Building a minibinder against a ParA family protein

The target is a ParA family protein from Hymenobacter, a family best known for ATPases that help partition DNA. The site chosen on it poses a mixed chemical problem. One part is greasy, with Ala71, Cys74, Pro76 and Phe118 close together. Around it lie charges of both signs, Arg32 and Lys31 on one side and Glu53 and Glu113 on the other. Running through it is a stretch from Tyr75 to Ser82 whose backbone offers hydrogen-bonding groups. A binder has to cover the grease, respect the charges and satisfy the backbone, all with one small surface. Every structure and every outcome here is a computed prediction from a structure prediction model, and none has been tested at the bench.

Target sequence: MRILTFANNKGGVGKTTSALSVAHRLAELGKRVLFIDADPQANASTASGLPAEHPHLGLALTEGEGVPTLASLCYPLSTGLSMVRSARIMAQQEKGFGNSPDYQFFFRQQLEEVRSHFEYVIIDTAPNLGPLTVSALVASEAVFIPLQPNLFGSEGMTALIEMVARLKRNFNPELRVGGIFFTKYSPTYRKALHHQYARDIQADPALTALIMQQTIRENVSLDEAQSMQRSVYDWAPNSNGAADYRGLTAEILTRIS

The binder is a helical minibinder of 80 residues. Helix 2 and helix 4 supply most of its contacts, and His24 sits in the loop just before helix 2. At the start, Leu27 lies against Ala71, Cys74, His117 and Phe118, while Leu30 and Leu71 cover Pro76.

Starting binder sequence: SEEERRKAKEEAEKLKEKVKRAEHPNLTFLAALDLFRRTGSPDAVEVLRMLIEFAKKNEKYKYYVEQYKKLKEEALRKAQ

Structure prediction before any mutation:
């Protein structure tokens, strides 16, 4: 069972779209995939159309009798893909979760019960360094980081990379930055500032080896697919967004092999 | 091969027991879908049917019924 986290330095950079599109692509390739929506904003859950009656991850974060296991929260979303949904009330539940002893091991421990059912686990986190992000990283072999190359695009990147290094030393020797990939970007764009931000990031010696070859173009089909609660591969199989995420998934599989 | 069919039937029987014990119905459903995709086993299809009937009778699982039916129908259609 391979556990991968998508994390970022700020919101609005395409993290949830990337995590969902990679999970759906792995399922199309015949893999058994669990997607965990660990972001209290619940954008992945909303974009996937899970029923409101289905229990959310926040219920497993509490202490006490009758607390559901992660295994009981798995919803069969599509062929080869299951999801644990989020809910906005989870932001309040996360505060108590972060005060529990050993909270950092929550996903590692809970995912052991489901390891025979899934080949891949994809965890989508909030754009912060909170307790759920820590627990996700402590369970993961790699983190993949979307980055929009603009004036403020790399803000918080240093803090995220430093957290990964600290968690690797203290809790998870297998953890690494699997890759950083540009979103809302194309090498063929005609905007000089756009390319300059990308070049400056690529020139940073701490980041150069981590920058992935595949980029994700801005593409209306990605937003349309989310509004229709469908994967980009089902909604617009021939779109640039679908092609880019197929390429990203292939590069991810190469980098973790 | 006859050996592959025998192993698929044994695996399906284990899943039928999980349905009877109400052991993680959603995970059992996924395992039955995977077994059907790998093998075409009619016993895997029976497990899917049993889980739909279980979900119809269980208040906690009634809201899964339509999703279970949808996924079963998709799996059967793709096998043709």
């Amino acid at each position: 069972m391979r556990i991968l986290t998508f994390a970022n330095n700020k919101g609005g950079v395409g993290k949830t779209t990337s995590a969902l599109s990679v999970a759906h692509r792995l399922a199309e390739l015949g893999k058994r995939v669990l997607f965990i929506d660990a972001d209290p904003q619940a954008n992945a859950s909303t974009a996937s159309g899970l029923p409101a009656e289905h229990p959310h991850l926040g219920l497993a974060l509490t202490e006490g009798e009758g607390v559901p296991t992660l295994a009981s929260l798995c919803y069969p979303l599509s062929t080869g893909l299951s999801m644990v949904r989020s809910a906005r009330i989870m932001a309040q539940q996360e505060k108590g979760f972060g005060n529990s002893p050993d909270y950092q091991f929550f996903f590692r421990q809970q995912l052991e019960e489901v390891r025979s059912h899934f080949e891949y686990v994809i965890i989508d986190t909030a754009p912060n360094l909170g307790p759920l992000t820590v627990s996700a990283l402590v369970a993961s072999e790699a983190v993949f980081i979307p980055l929009q190359p603009n004036l403020f695009g790399s803000e918080g990147m240093t803090a995220l990379i430093e957290m990964v290094a600290r968690l690797k030393r203290n809790f998870n020797p297998e953890l690494r930055v699997g890759g950083i990939f540009f979103t809302k970007y194309s090498p063929t764009y005609r905007k000089a500032l756009h390319h300059q931000y990308a070049r400056d990031i690529q020139a940073d010696p701490a980041l150069t080896a981590l920058i992935m070859q595949q980029t994700i173009r801005e593409n209306v089909s990605l937003d349309e697919a989310q509004s229709m609660q469908r994967s980009v591969y089902d909604w617009a199989p021939n779109s640039n967004g679908a092609a880019d995420y197929r390429g990203l998934t292939a590069e991810i599989l190469t980098r973790i092999s | 091969s006859e050996e592959e069919r025998r192993k698929a039937k044994e695996e399906a029987e284990k899943l039928k027991e999980k349905v009877k014990r109400a052991e993680h119905p959603n995970l059992t459903f996924l395992a039955a879908l995977d077994l059907f995709r790998r093998t075409g086993s009619p016993d895997a299809v029976e497990v899917l049917r049993m889980l739909i009937e279980f979900a119809k009778k269980n208040e906690k699982y009634k809201y899964y019924v339509e999703q279970y039916k949808k996924l079963k129908e998709e799996a059967l259609r793709k096998a043709q």

1. Problem: Take D34K on helix 2 with E74D on helix 4. If both were adopted, would they be worth keeping for binding purposes? Solution: No, predicted binding declines greatly, and the starting design remains the best so far. Asp34 rests against the target's Arg32, opposite charges together. Lys34 stays beside Arg32 but is positive too, so repulsion is a likely part of the loss. Asp74 loses only a faint touch on Thr79. Elsewhere, Tyr64 gives up its contacts with His54, hydrogen bond included.

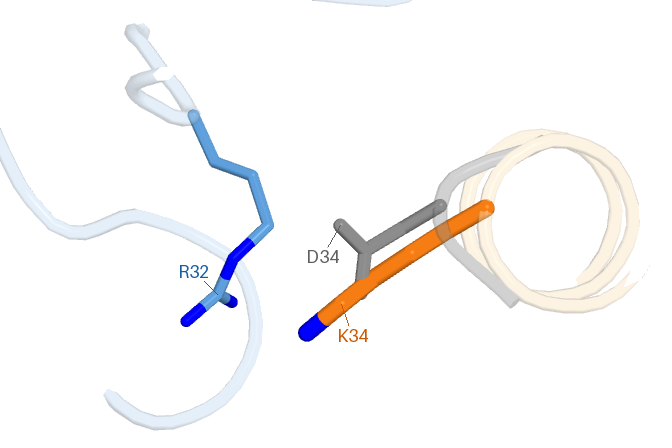
Close-up of D34K beside the target's Arg32, with the old side chain in gray, the new one in orange and the target in blue. Dashes in these pictures mark polar contacts in a single prediction; only those that persist from model to model count as bonds in the text.

2. Problem: Now R37W, further along helix 2, with K78Q near the end of helix 4. Describe the resulting change in predicted affinity. Solution: It holds steady, so the best design so far is unchanged. Arg37 rests on Thr79 and does little else here. Trp37 finds no lasting partner, and residue 78 grazes Thr79 before and after. Perhaps so little changes because neither residue had much to lose in this pose.

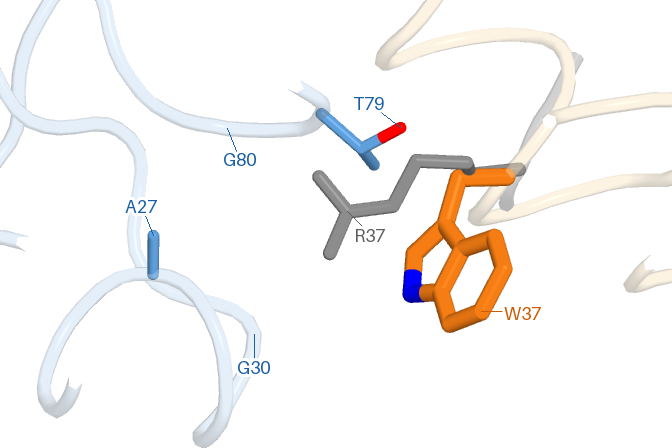
Close-up of R37W, with the target's Ala27, Gly30, Thr79 and Gly80.

3. Problem: Consider L30V on helix 2 and L71R on helix 4, both facing Pro76. Where does this variant stand relative to the best design so far in binding the target? Solution: Well behind it, by prediction, so neither change is kept. Val30 is shorter than leucine and only grazes Pro76 and Phe118. Arg71 still covers Pro76 and Ser78, and adds Leu77 along with a hydrogen bond to that residue's backbone. On paper position 71 gains contacts, so the contacts alone do not explain so large a fall.

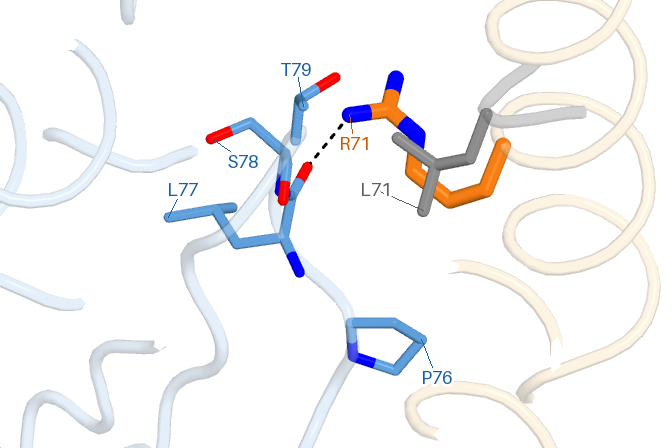
Close-up of L71R, with the target's Pro76, Leu77, Ser78 and Thr79.

4. Problem: Try gentler swaps, L27I on helix 2 and L71M on helix 4, each trading one greasy side chain for another. Would moving to this variant improve the predicted hit against the target? Solution: No, it is a setback, a plain one, and the best design so far stands. Ile27 keeps Cys74, His117 and Phe118 but loses Ala71. Met71 holds Pro76 and Ser78 and adds Leu77. A branched side chain may fit less well than leucine at position 27, though the pair was not separated.

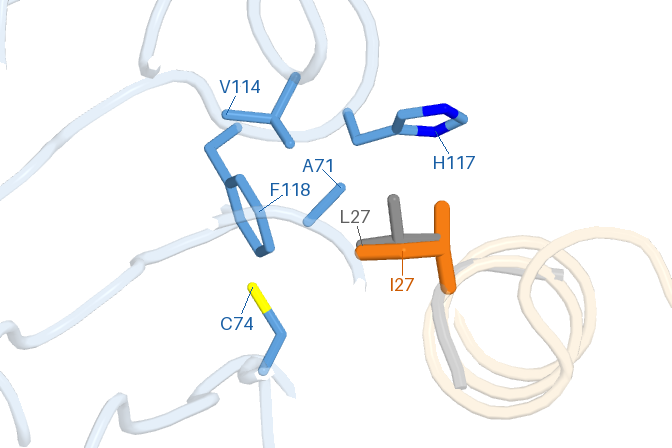
Close-up of L27I, with the target's Ala71, Cys74, Val114, His117 and Phe118.

5. Problem: L30V returns, now with Y63Q and Q67N on helix 4. Is binding lost? Solution: No, it is predicted to be gained, and by a large margin, so all three changes are carried forward. The binder shifts on the target. Val30 now covers Cys74 and Pro76. Gln63 gives up Tyr63's contacts with Pro51, Glu53 and His54, and Asn67 trades Tyr75 and two backbone hydrogen bonds for Pro51. Meanwhile Asn26 gains hydrogen bonds to the backbone of Ala71 and Ser72. Those new bonds may help pay for what is given up, but no single change can claim the gain.

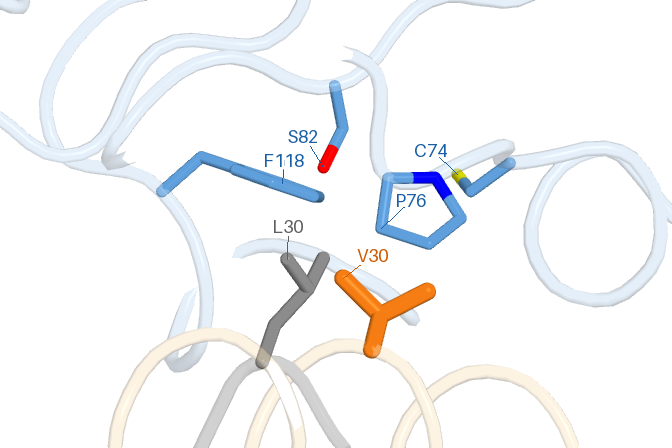
Close-up of L30V, with the target's Cys74, Pro76, Ser82 and Phe118.

6. Problem: Next come N26V and D34Q, both on helix 2. What happens to binding? Solution: It likely goes down, and far, so the best design so far keeps Asn26 and Asp34. In that design Asn26 hydrogen-bonds to the backbone of Ala71, Ser72 and Cys74, and Asp34 to that of Gly80. The model can no longer place this variant with confidence, so its new contacts cannot be read. Valine's side chain cannot hydrogen-bond, which is a plausible reason, but D34Q changed at the same time.

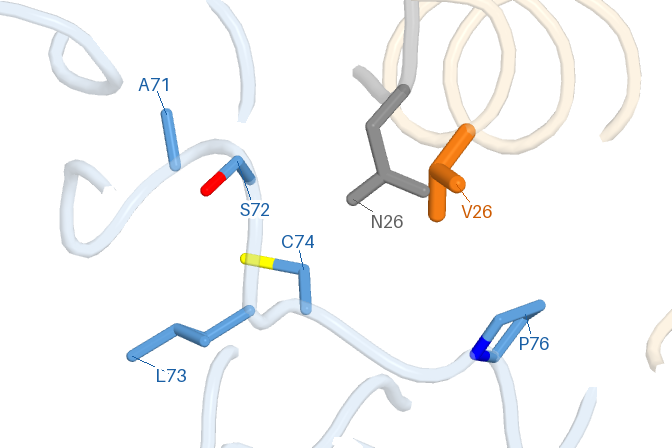
Close-up of N26V, with the target's Ala71, Ser72, Leu73, Cys74 and Pro76.

7. Problem: Suppose D34E and L71A were adopted. Would they be worth keeping for binding purposes? Solution: No, binding is predicted to decline sharply, and both are dropped. Asp34 bonds to the backbone of Gly80, and Leu71 lies on Tyr75 and Pro76. Once more the predicted placement is too uncertain to show what replaces them. Glutamate keeps the charge but is longer, while alanine strips away most of leucine's greasy surface. Either could hurt, and the pair does not say which does.

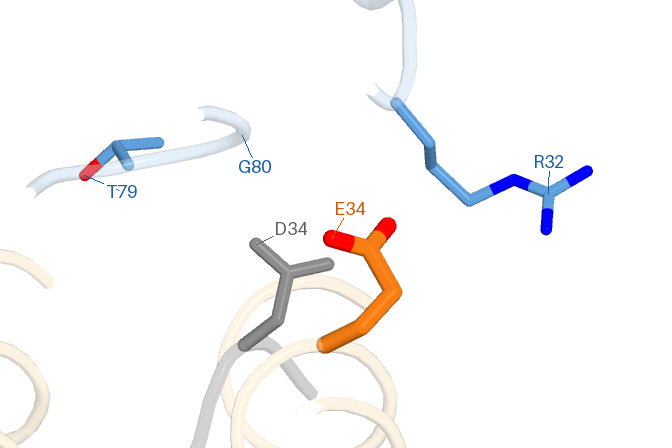
Close-up of D34E, with the target's Arg32, Thr79 and Gly80.

8. Problem: Combine D34Q on helix 2 with Y64L on helix 4. Describe the change in predicted affinity. Solution: It falls, plainly though not drastically, and the best design so far holds. Gln34 touches Arg32 and bonds to the backbone of Thr79 instead of Gly80. Tyr64 had covered His54 and Pro55 and bonded to the backbone of Ser72, whereas Leu64 only covers Tyr75. The binder also shifts, costing Asn26 its bonds to Ala71 and Ser72. Leucine's inability to hydrogen-bond is one likely cost among several.

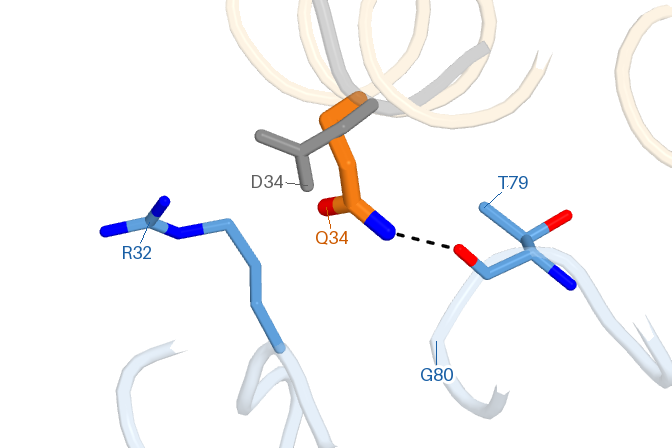
Close-up of D34Q, with the old binder laid onto the new pose and the target's Arg32, Thr79 and Gly80.

9. Problem: Place two tyrosines, K18Y on helix 1 and L33Y on helix 2. Where does the variant stand relative to the best design so far? Solution: Level with it, by prediction, so nothing is carried forward. Tyr18 loses Lys18's faint touch on His117. Leu33 had covered Pro76, while Tyr33 moves to Thr79 and hydrogen-bonds to it. As the pose shifts, Asn26 loses its backbone bonds to Ala71 and Ser72 but settles on Pro76. Gains and losses may roughly cancel.

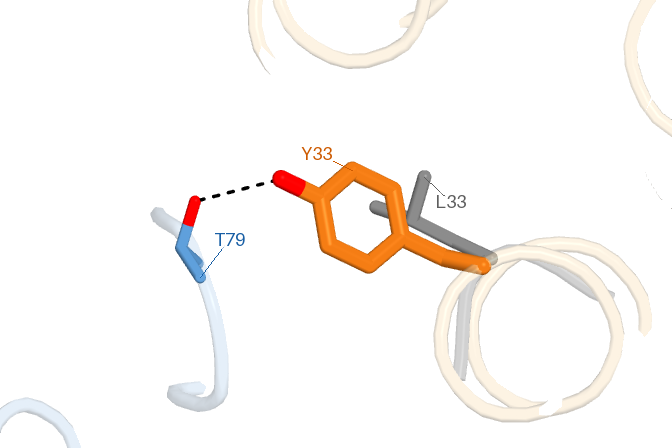
Close-up of L33Y, with the old binder laid onto the new pose and the target's Thr79.

10. Problem: Change the loop and the start of helix 2 together, with H24F and L27N. Would this variant improve the predicted hit? Solution: No, it is a severe setback, and the best design so far stays as it was. His24 had rested on Glu113, and Leu27 on Ala71, Cys74, Val114, His117 and Phe118. The model gives no trustworthy placement for the replacements. Asparagine is a poor substitute for leucine in so greasy a patch, a likely reason, although H24F may share the blame.

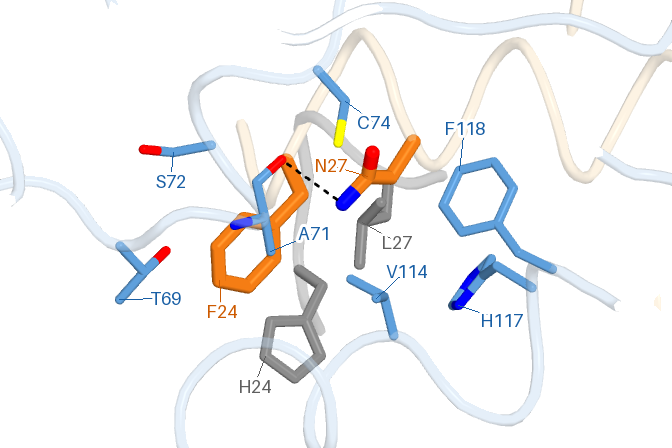
Close-up of L27N and H24F, with the target's Thr69, Ala71, Ser72, Cys74, Val114, His117 and Phe118.

11. Problem: Make three changes along helix 2, A31Q, D34L and R37Y. Is binding lost? Solution: Yes, a large decline is predicted, and none of the three is kept. Gln31 gains a firm contact with His117. Leu34, however, meets Arg32 without Asp34's hydrogen bond to the backbone of Gly80, and Tyr37 keeps Thr79 but not Arg37's bond to the backbone of Pro76. Losing polar partners at 34 and 37 may outweigh the extra contact at 31.

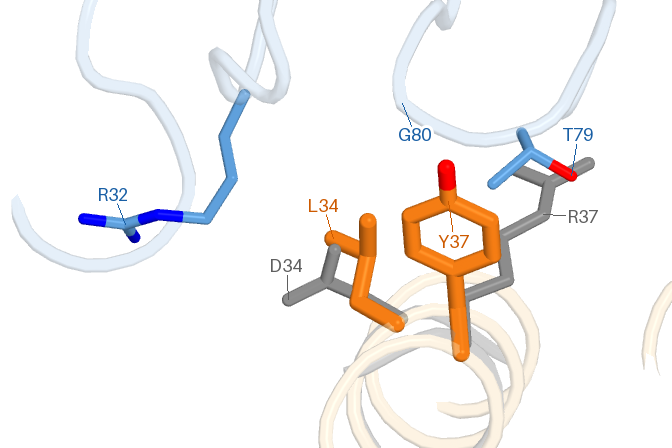
Close-up of R37Y and D34L, with the old binder laid onto the new pose and the target's Arg32, Thr79 and Gly80.

12. Problem: Enlarge two side chains, N26Y on helix 2 and L71F on helix 4. What happens to binding? Solution: It likely goes down, by a wide margin, and the best design so far is retained. Asn26 bonds to the backbone of Ala71, Ser72 and Cys74, and Leu71 covers Tyr75 and Pro76. No reliable pose emerges for the variant, so the fate of those contacts is unknown. Extra bulk may be hard to fit at either position.

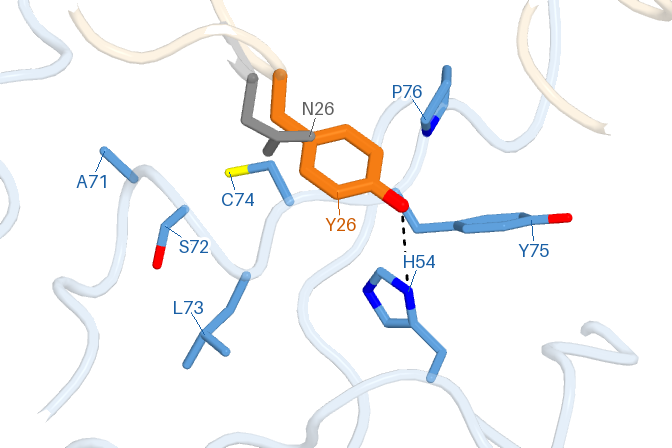
Close-up of N26Y, with the target's His54, Ala71, Ser72, Leu73, Cys74, Tyr75 and Pro76.

13. Problem: Try E4A on helix 1 and K70R on helix 4. If adopted, would they be worth keeping for binding purposes? Solution: Yes, predicted binding improves plainly, and both are carried forward. Position 4 touches nothing on the target before or after. Lys70 had no steady partner either, but Arg70 hydrogen-bonds to the backbone of Leu77. That bond is a plausible contributor. Still, the whole binder shifts, with His24 now bonding to Glu113 and Asn26 losing its bonds to Ala71 and Ser72, so the credit stays shared.

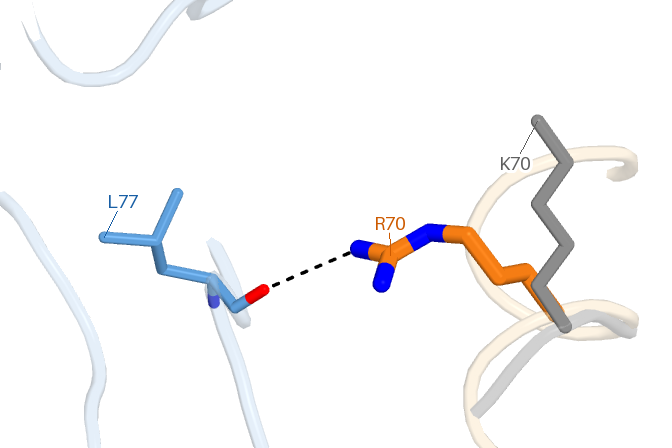
Close-up of K70R, with the old binder laid onto the new pose and the target's Leu77.

14. Problem: Pair R37Q on helix 2 with Y64F on helix 4. Describe the change in predicted affinity. Solution: It falls, by a plain amount, so Arg37 and Tyr64 stay. Arg37 now lies on Gly30 and bonds to its backbone, whereas Gln37 touches only Thr79. Phe64 still covers His54 and Tyr75 but has no hydroxyl, and the hydrogen bond to His54 disappears. Each change removes a polar contact, which probably explains at least part of the fall.

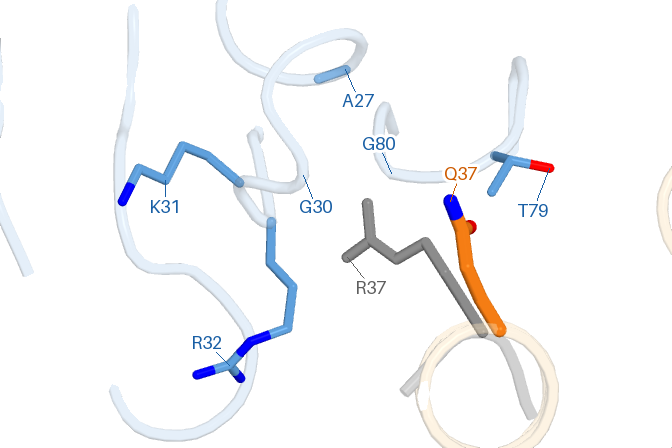
Close-up of R37Q, with the target's Ala27, Gly30, Lys31, Arg32, Thr79 and Gly80.

15. Problem: Introduce two serines, K18S on helix 1 and A31S on helix 2. Where does this variant stand relative to the best design so far? Solution: Behind it, plainly, by prediction, and neither change is kept. Ser18 loses a faint touch on His117, while Ser31 gains a hydrogen bond to that same residue. The pose shifts too: His24 swaps its bond to Glu113 for looser contact, and Asn26 leaves Pro76 but regains its bonds to the backbone of Ala71 and Ser72. These contacts do not clearly account for the decline.

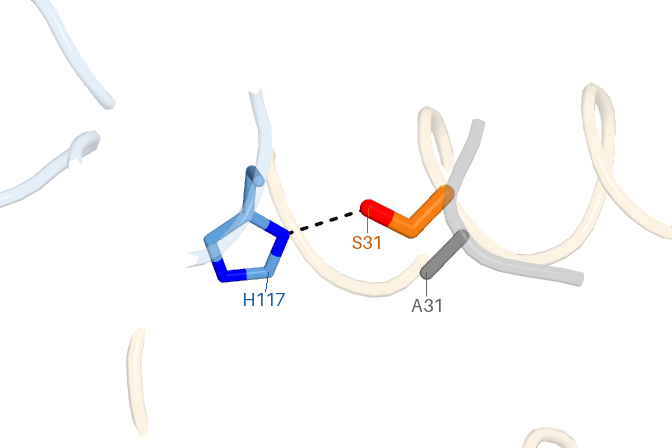
Close-up of A31S, with the target's His117.

16. Problem: Put V30Q and D34N together on helix 2. Would this variant improve the predicted hit against the target? Solution: Yes, a plain improvement, and both changes are carried forward. Val30 covers only Pro76. Gln30 keeps that contact, adds Gly80, and hydrogen-bonds to Ser82 and to the backbone of Ser78, Gly80 and Leu81. Asn34 stays on Arg32 and gains a bond to the backbone of Gly80. Arg37 also picks up backbone bonds to Ala27 and Lys31, while His24 loses its bond to Glu113. Polar side chains seem to suit this exposed backbone, though the two changes were not tested apart.

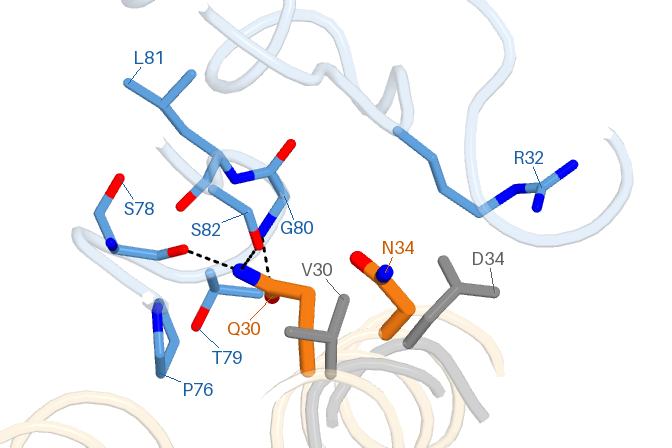
Close-up of V30Q and D34N, with the target's Arg32, Pro76, Ser78, Thr79, Gly80, Leu81 and Ser82.

This last variant is the overall best, predicted to bind far better than the starting design, with its interface confidently placed.

Final binder sequence: SEEARRKAKEEAEKLKEKVKRAEHPNLTFQAALNLFRRTGSPDAVEVLRMLIEFAKKNEKYKQYVENYKRLKEEALRKAQ

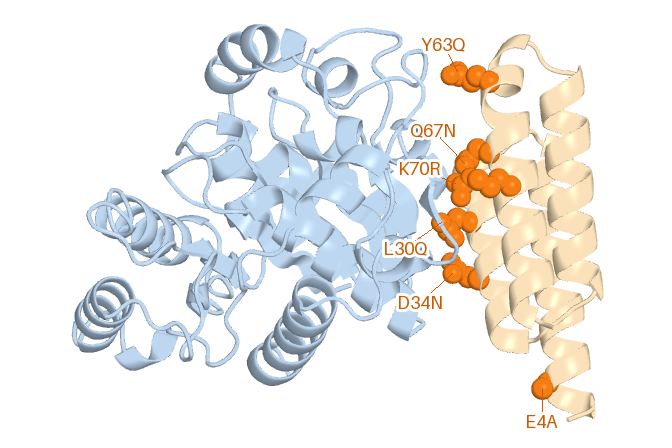
The whole final complex, with the target in pale blue, the binder in pale orange and the side chains that differ from the start shown as orange spheres.

What does this target want from a binder? The predictions favor grease at two positions. Leu27 fills the patch formed by Ala71, Cys74, His117 and Phe118, and Leu71 covers Pro76 and its neighbors. Every replacement tried at either one came with a predicted loss, though always alongside another change.

Around that core, they favor side chains that hydrogen-bond to the target's backbone. Asn26 reaches Cys74, Gln30 the stretch from Ser78 to Ser82, Asn34 Gly80, Arg37 the loop around Gly30, and Arg70 Leu77. Tyr64 appears to earn its place with both its ring and its hydroxyl, since the variants with leucine or phenylalanine there both fell. Position 33 looks more tolerant, as tyrosine there left binding about level.

What should be avoided? A positive charge at 34, facing Arg32, is the clearest risk, and a purely greasy side chain there also came with a loss. Replacing Asn26 with valine or tyrosine looks unwise. Replacing Arg37 cost little in the starting pose, but later variants without it declined. Finally, a new contact is no guarantee: Ser31 and Arg71 both gained hydrogen bonds in variants predicted to be worse. Because most changes were tested in company, these are leanings to test one at a time, not settled rules.